A lysine on one helix of the target, a DUF3874 domain-containing protein from Paraprevotella, stood at the centre of this site, surrounded by polar side chains of a nanobody binder. All structures and binding effects described here were computational predictions, not measurements.

Target sequence: CPAEEAFARHFRAARPDEEALSVSLPELIALLRKRQPGTLTSIGMQEFSRALVAAGVERRHTEKGNRYQIVPLKTSNSYNQHFCKKS

Starting nanobody: DVQLVESGGGLVQPGGSLRLSCAYSGSISSIVAMDWYRQAPGKERELVAGILVWRANYADSTNYADSVKGRFTISRDSAKNTVYLQMNSLKPEDTAVYYCNAAVQERGGLVNYWGQGTQVTVSS

Predicted structure:
């Protein structure tokens, strides 16, 4: 689950009282691809969305579609959260 | 609208250093990320370094292409509305036009803005 791992490396779920960056899933993927060039080639959009919500990311429905409430991590962190189930 | 102006490019010998600047202006409070890209003749534009710059309450997060890691440093001076790329130990393969990019959260979604580029030439 490269996209889920990339997310956890660079971002986390916004807390309820925290001012969040609000992004659509394509926008988030674009940010992740900038952070990890050449490593995010194929992404299951529904699977990624479900993993974010399961990890506590708030999904808001808007006129322009679903937007995910996230916050950037300070510097790179390899052990925030695993989104992928063991296979 | 966000405007970006790169500066600091030039000719430098291998092993030398340059510091690129990207001054940003306009609707800057919604900038999410600032990135440096480069494009060498005959090659596609590639990401060099990036920085997540969202909101004053959060520390900036940086990332680098493997080819520049340890040699280049991206940084931001929010008081001067400027992002820098410090380039050390320059090699001929670093020769390229360097572009600044800003990802900005606008009402309709994230929008990317690009500067015009600044030439860096590493040659003896």
């Amino acid at each position: 689950c490269p996209a889920e791992e990339a997310f956890a490396r660079h971002f986390r779920a916004a807390r309820p009282d925290e001012e969040a960056l609000s992004v659509s899933l394509p926008e988030l993927i674009a940010l992740l691809r900038k952070r990890q060039p050449g490593t995010l080639t194929s992404i299951g959009m529904q699977e990624f969305s479900r993993a974010l919500v399961a990890a506590g990311v708030e999904r808001r429905h808007t006129e322009k579609g679903n937007r995910y409430q996230i916050v950037p991590l300070k510097t790179s962190n390899s052990y925030n959260q695993h989104f992928c189930k063991k296979s | 609208d966000v405007q970006l102006v790169e500066s600091g490019g030039g000719l430098v010998q291998p092993g030398g250093s340059l510091r690129l600047s990207c001054a940003y202006s306009g609707s800057i409070s919604s900038i999410v990320a600032m990135d440096w890209y480069r494009q060498a003749p005959g090659k596609e534009r590639e990401l060099v370094a990036g920085i997540l710059v969202w909101r004053a309450n959060y520390a900036d997060s940086t990332n680098y292409a493997d080819s520049v890691k340890g040699r280049f440093t991206i940084s931001r001076d929010s008081a001067k509305n400027t992002v820098y790329l410090q380039m050390n130990s320059l090699k001929p393969e670093d020769t390229a036009v360097y572009y600044c990019n800003a990802a900005v959260q606008e009402r309709g979604g994230l929008v990317n803005y690009w500067g015009q580029g600044t030439q860096v030439t590493v040659s003896s």

Numbering is sequential along each chain, and residues belong to the binder unless marked as the target's. The lysine, target Lys34, formed a salt bridge with Asp35 and hydrogen bonds with Asn101 and Asn112. Each candidate was made from, and compared with, the best design so far, called the parent sequence.

## Candidate 1: Leu110Pro

When introduced into this binder, Leu110Pro was predicted to impair binding. In CDR3, Leu110 had packed against target Glu27 and Leu31 and hydrogen-bonded to the glutamate through its backbone. Proline has no amide hydrogen to donate, which may explain why the variant could not be placed reliably.

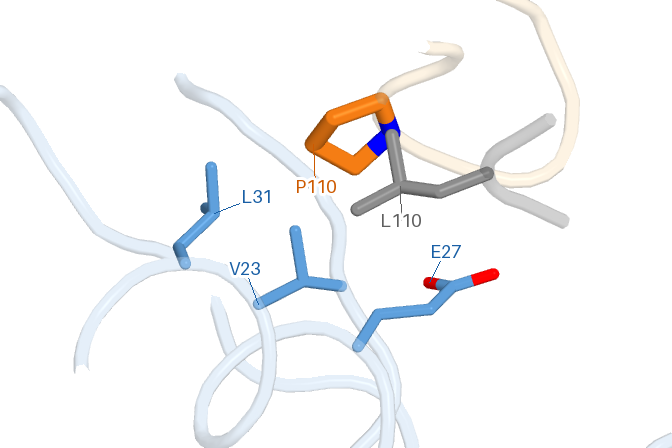
Leu110Pro near target Val23, Glu27 and Leu31, with the old side chain gray, the new one orange and target residues blue. Dashes in these pictures mark polar contacts in a single prediction; the description keeps to bonds found in a majority of the models.

## Candidate 2: Val32Thr, Ile51Tyr, Leu52Phe, Leu110Ala

The predicted interaction suffered with Val32Thr, Ile51Tyr, Leu52Phe and Leu110Ala, and the pose became uncertain. Val32 had rested on target Leu21 and Leu31, Leu52 on target Phe11, Arg35 and Pro72, while Ile51 only grazed that arginine. Several nonpolar contacts were altered together, so no single edit could be blamed.

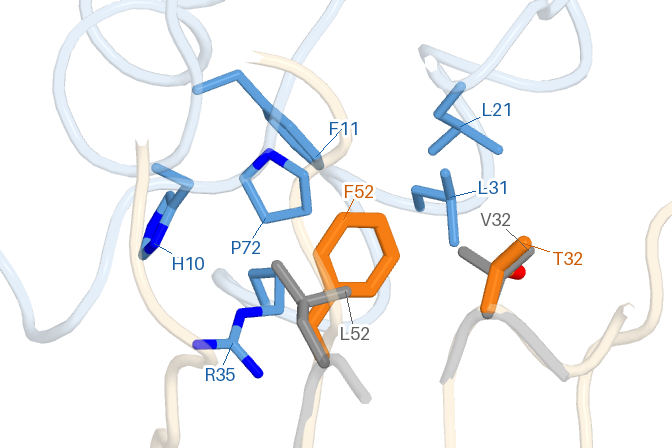
Leu52Phe and Val32Thr, overlaid on the parent's pose, near target Phe11, Leu21, Leu31 and Pro72.

## Candidate 3: Leu52Gln, Ala59Tyr

With Leu52Gln and Ala59Tyr, the binder was expected to bind less tightly. These CDR2 edits put an amide in place of leucine's greasy contact and a large ring where alanine had met target Lys74. Either might have disturbed the fit; no dependable pose emerged.

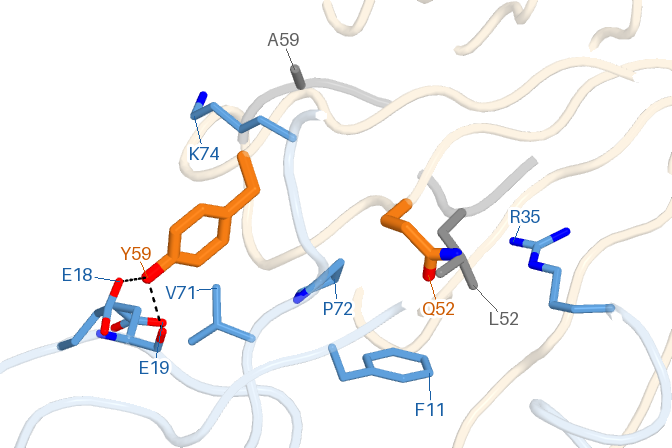
Leu52Gln and Ala59Tyr near target Phe11, Arg35, Pro72 and Lys74.

## Candidate 4: Leu52Glu, Ala59Tyr

The short version for Leu52Glu with Ala59Tyr: likely worse binding. Glutamate could in principle have paired with target Arg35, but the binding geometry was again unresolved. Because this candidate and the previous one shared Tyr59, neither isolated the cost of polarity at position 52.

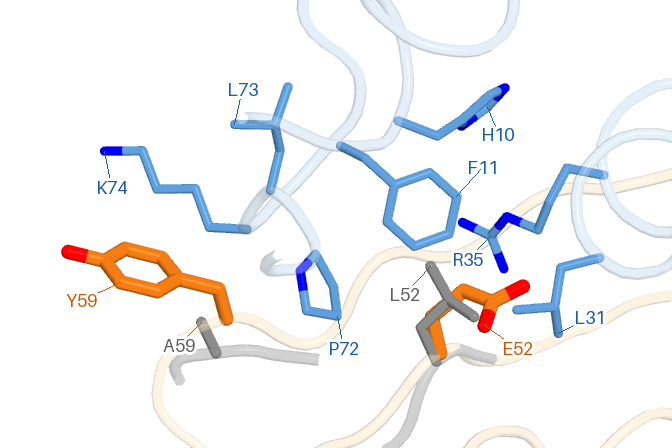
Ala59Tyr and Leu52Glu, overlaid on the parent's pose, near target Phe11, Arg35, Pro72 and Lys74.

## Candidate 5: Leu52Val

Leu52Val had essentially no effect on predicted binding. The shorter side chain kept target Pro72 but gave up target Phe11 and Arg35. Elsewhere, Val32 lost target Leu31, while Gln105 and Leu110 gained packing on target Leu21 and Val23, respectively, perhaps in compensation. The parent sequence was retained.

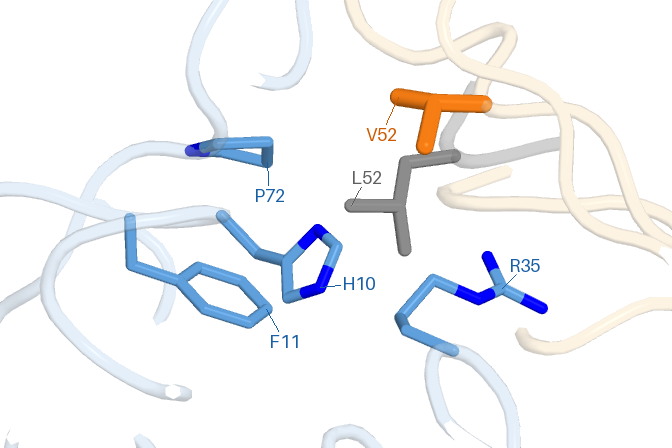
Leu52Val near target Phe11, Arg35 and Pro72.

## Candidate 6: Leu52Val, Leu110Trp

The modelled interaction suffered when Leu52Val was combined with Leu110Trp, leaving no trustworthy pose. Since the valine alone had been neutral, suspicion fell on tryptophan, probably too bulky for leucine's place against target Glu27 and Leu31.

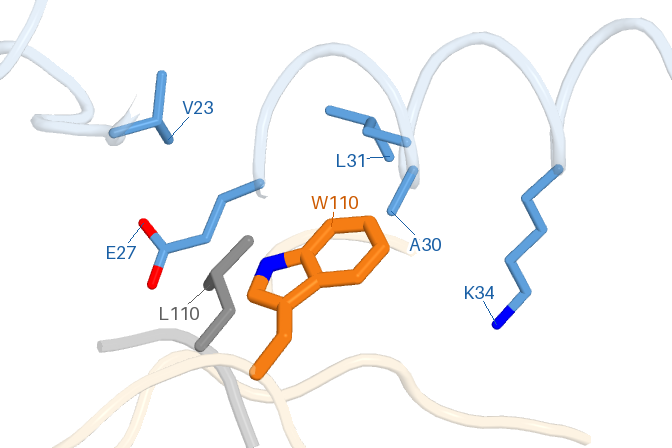
Leu110Trp near target Val23, Glu27, Leu31 and Lys34.

## Candidate 7: Gly108Asn

With Gly108Asn, the binder was expected to bind about as tightly. Glycine in CDR3 had brushed target Glu27 and Lys64; asparagine hydrogen-bonded to that lysine, and Gln105 gained packing on target Leu21. An exposed hydrogen bond often merely replaces one with water, a plausible explanation here. The edit was not kept.

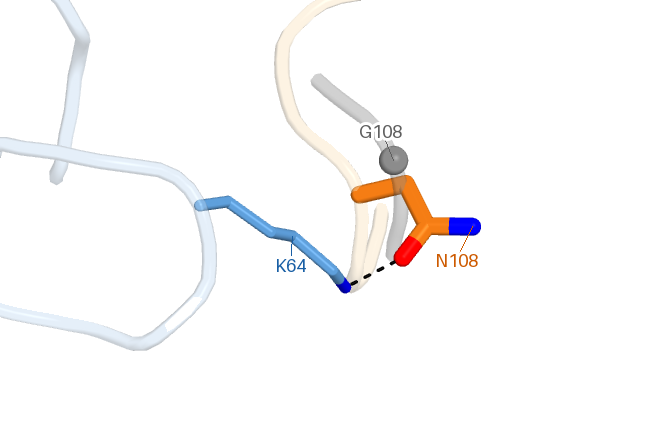
Gly108Asn beside target Lys64.

## Candidate 8: Asp35Trp, Asn112Tyr

For Asp35Trp with Asn112Tyr, the forecast was worse binding, without a settled pose. Aromatic rings replaced both the salt-bridge partner of target Lys34 and a hydrogen-bond partner, presumably crowding its charged tip and leaving it less well satisfied.

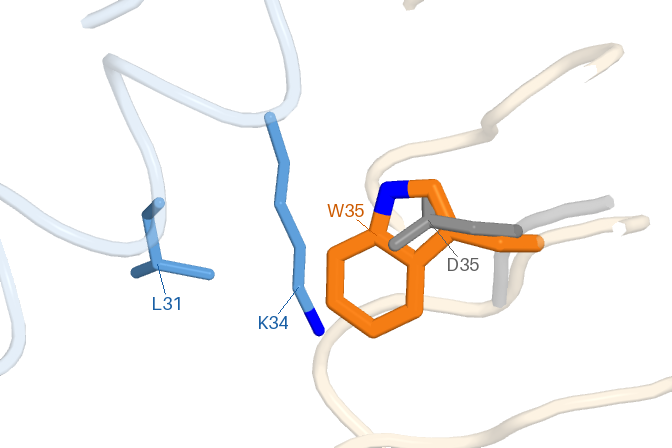
Asp35Trp near target Leu31 and Lys34.

## Candidate 9: Ala33Ser

Introducing Ala33Ser into CDR1 improved predicted binding. Alanine had grazed target Leu31, and serine also lay marginally against target Lys34 and Arg35. Leu110 gained packing on target Val23, while Tyr58 lost it on target Val71. These small changes did not clearly explain the gain. The variant became the parent sequence.

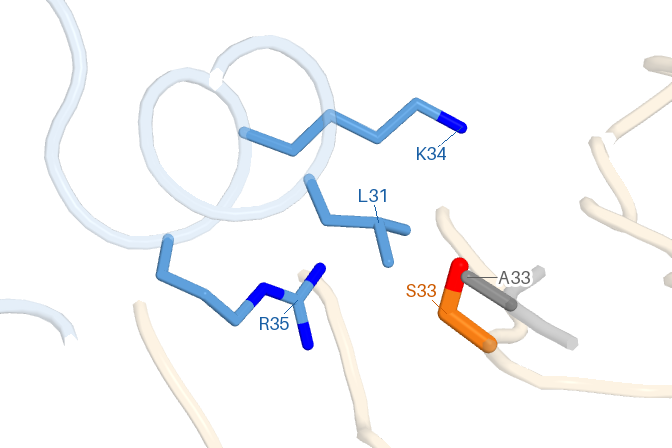
Ala33Ser near target Leu31, Lys34 and Arg35.

## Candidate 10: Leu110Pro

The computed interaction suffered greatly when Leu110Pro was tried in the new parent sequence. Leucine now covered target Val23 as well as Glu27 and Leu31. Proline could supply neither that reach nor the backbone donor, and no convincing complex resulted.

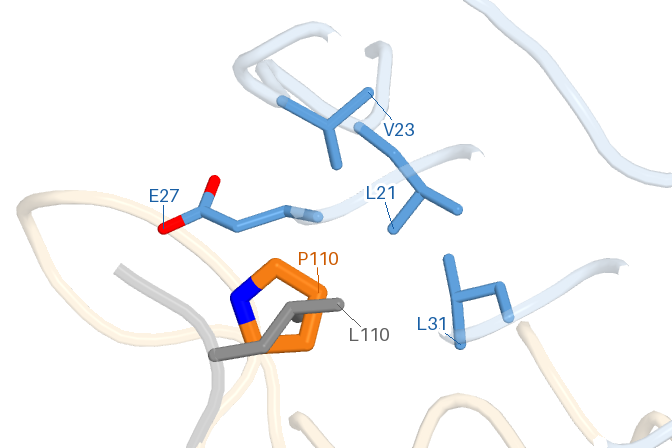
Leu110Pro near target Leu21, Val23, Glu27 and Leu31.

## Candidate 11: Ser29Lys, Leu52Val, Tyr58Val, Ala103Val

With Ser29Lys, Leu52Val, Tyr58Val and Ala103Val, the binder was expected to bind more tightly. In CDR3, Val103 packed against target Lys34, which alanine had scarcely reached; a lysine's hydrocarbon stem can welcome a nonpolar neighbour. Val52 held target Arg35 and Pro72 but not Phe11. Position 29 had no steady contact before or after, and position 58 lost a faint one with target Lys74.

Val32 also stopped packing on target Leu31, and Arg55 on target Glu19. Val103 was a plausible contributor but was not tested alone. All four edits entered the parent sequence.

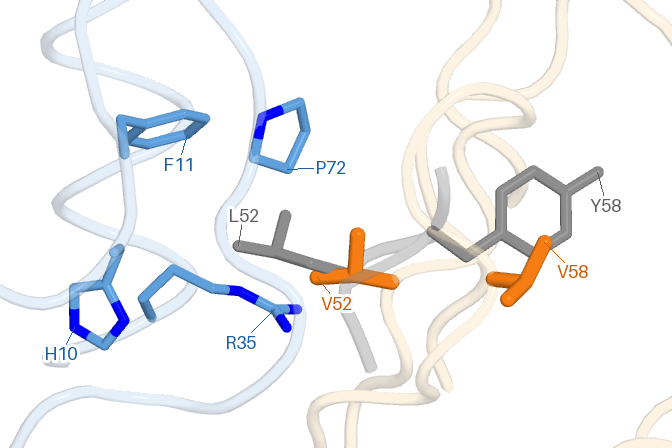
Leu52Val and Tyr58Val, with target Phe11, Arg35 and Pro72.

## Candidate 12: Asn57Gln, Val103Glu

In brief, Asn57Gln with Val103Glu meant likely much worse binding. Glu103 exchanged valine's packing for a salt bridge with target Lys34, Gln57 lost a glancing contact with target Lys74, and Arg55 regained packing on target Glu19. Another acid near Asp35 may not have repaid the cost of shedding water, although the edits were not separated.

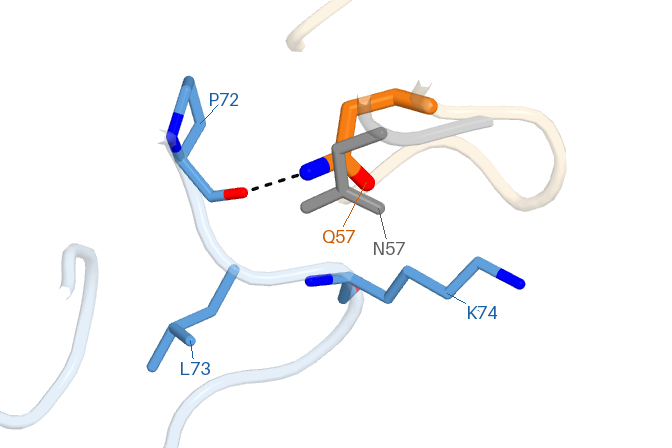
Asn57Gln near target Pro72, Leu73 and Lys74.

## Candidate 13: Gly50Arg, Ala59Leu, Gln105Arg, Asn112Thr

Together, Gly50Arg, Ala59Leu, Gln105Arg and Asn112Thr severely impaired predicted binding and left the pose undetermined. Gly50 and Ala59 had just reached target Arg35 and Lys74, respectively. Gln105 had packed on target Leu21 and bonded to the backbone of target Ser22, and Asn112 had bonded to target Lys34. Crowding, charge repulsion and lost hydrogen bonds were all possible causes.

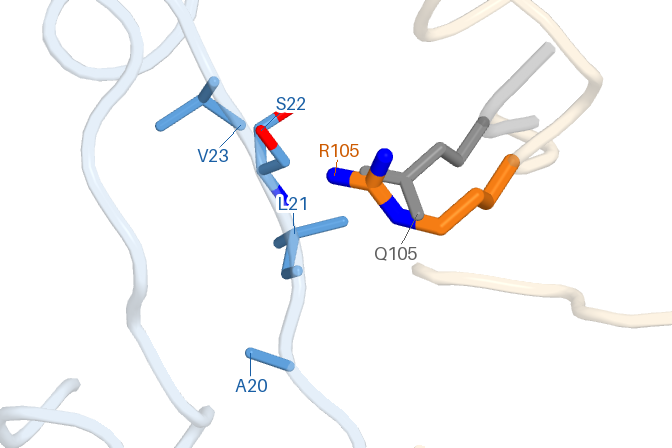
Gln105Arg, overlaid on the parent's pose, near target Leu21, Ser22 and Val23.

## Candidate 14: Arg55Lys, Ala59Gly

The predicted interaction benefited from Arg55Lys and Ala59Gly. Arg55 had no steady contact in this parent sequence, whereas lysine packed against target Glu19 and formed a salt bridge with it. Gly59 skimmed target Lys74, as alanine had, and also target Thr75. The ion pair may have helped, as may glycine's flexibility. Both edits were carried forward.

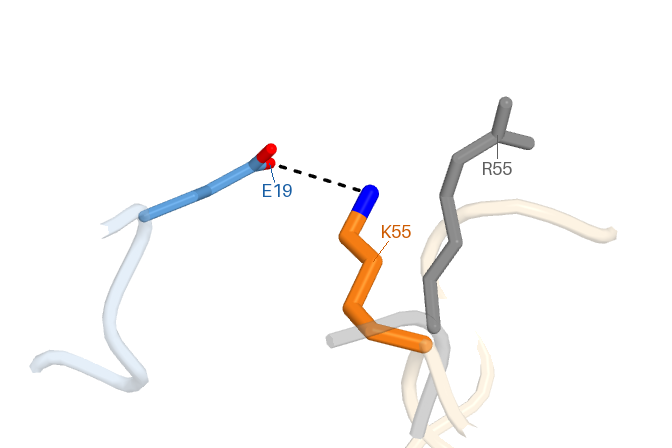
Arg55Lys beside target Glu19.

## Candidate 15: Ser33Thr, Asp35Gly, Val103Leu, Leu110Tyr

With Ser33Thr, Asp35Gly, Val103Leu and Leu110Tyr, the binder was expected to bind far less tightly, and its placement was unclear. Asp35 had by now bridged both target Lys34 and Arg35, and glycine removed that charge. The other edits enlarged side chains near those same residues or against target Val23, Glu27 and Leu31, so the damage could have had several sources.

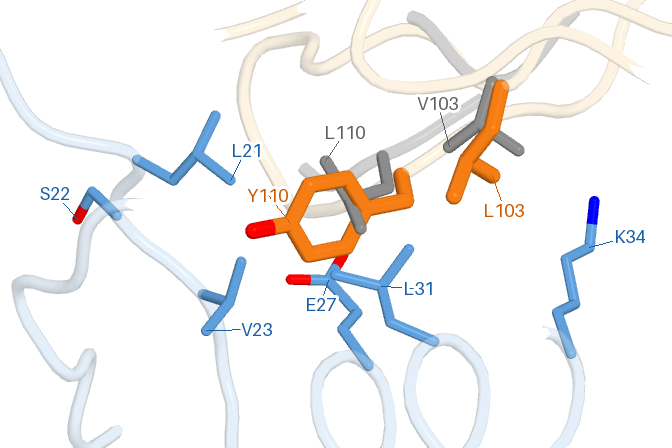
Leu110Tyr and Val103Leu, overlaid on the parent's pose, near target Val23, Glu27, Leu31 and Lys34.

## Candidate 16: Val52Leu, Trp54Tyr, Lys55Asn, Asn112Asp

The outlook for Val52Leu, Trp54Tyr, Lys55Asn and Asn112Asp was much worse binding. Leu52 recovered target Phe11. Tyr54 kept tryptophan's packing on target Ala20, Leu21 and Pro72, added target Glu19, and bonded to the target backbone at Ala20 and Leu21. Asp112 turned a hydrogen bond with target Lys34 into a salt bridge, and Ser61 bonded to the backbone of target Leu73.

However, the pose shifted, Asn55 lost the salt bridge to target Glu19, and Gln105 and Leu110 stopped packing on target Leu21 and Val23. The new contacts apparently did not offset those losses.

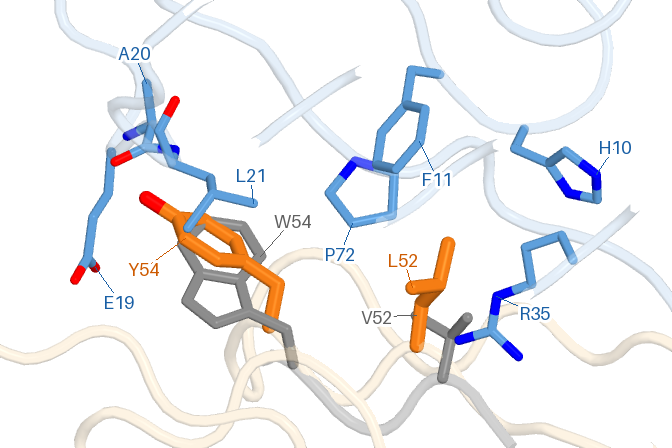
Trp54Tyr and Val52Leu near target Phe11, Ala20, Leu21 and Pro72.

## Candidate 17: Leu110Pro

When introduced into this parent sequence, Leu110Pro was predicted to impair binding severely. Once more no reliable pose remained, consistent with a continuing need for leucine's packing and its backbone bond to target Glu27.

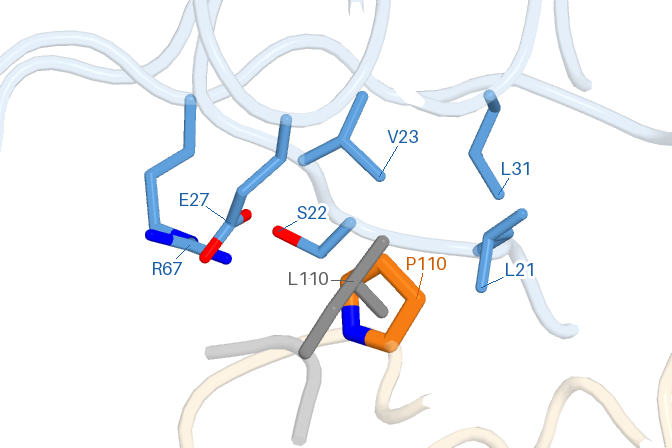
Leu110Pro near target Val23, Glu27, Leu31 and Arg67.

## Candidate 18: Gly50Ile

The modelled interaction suffered badly with Gly50Ile. Where glycine in CDR2 had only skirted target Arg35, isoleucine packed on both target Lys34 and Arg35. The pose shifted, Asp35 lost its salt bridge to the arginine, and Val103 lost its packing on the lysine. Glycine had probably left room that these target side chains needed.

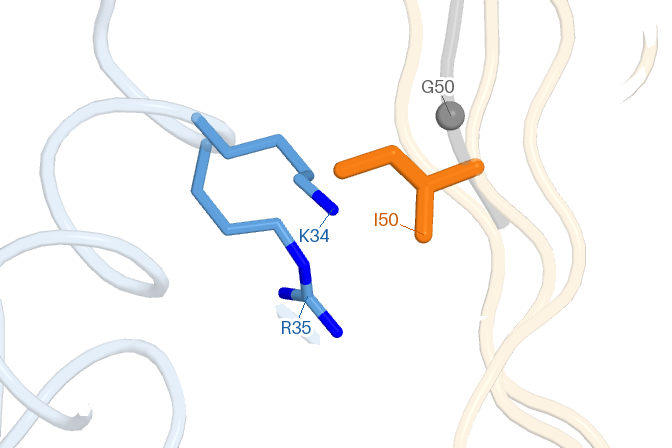
Gly50Ile beside target Lys34 and Arg35.

## What the predictions favored

Candidate 14 was the best design, carrying Ser29Lys, Ala33Ser, Leu52Val, Arg55Lys, Tyr58Val, Ala59Gly and Ala103Val. It was predicted to bind far better than the start, with moderate confidence in its interface.

Final sequence: DVQLVESGGGLVQPGGSLRLSCAYSGSIKSIVSMDWYRQAPGKERELVAGIVVWKANVGDSTNYADSVKGRFTISRDSAKNTVYLQMNSLKPEDTAVYYCNAVVQERGGLVNYWGQGTQVTVSS

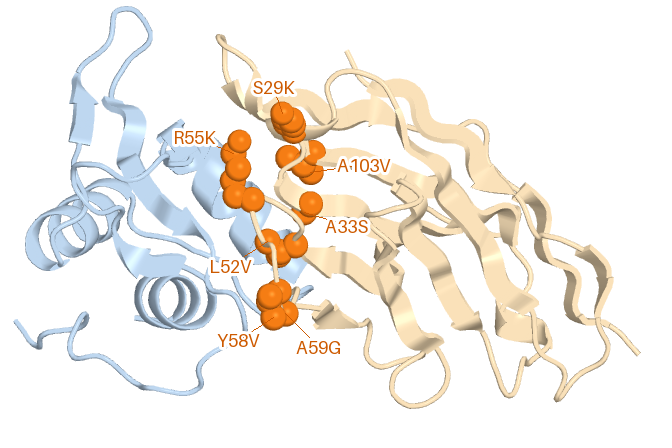
The final complex, with the target pale blue, the binder pale orange and side chains differing from the start as orange spheres.

Around target Lys34 and Arg35, the predictions favored an acid at binder position 35, neutral amides at 101 and 112, a compact valine at 103, serine at 33 and glycine at 50. Leucine at 110 suited target Val23, Glu27 and Leu31, with its backbone free to donate a hydrogen bond. Val32, Trp54 and Gln105 covered target Leu21, a modest aliphatic residue at 52 met target Pro72, and lysine at 55 paired with target Glu19. Framework Leu47, Ser61 and Asn63 also made contacts but were never varied.

The clearest things to avoid were proline or tryptophan at 110 and bulk at 50. Large residues at 59, removal of Asp35 and extra acids beside target Lys34 were also disfavored, though only in combination with other edits. Added contacts were not favored when they displaced those already in place.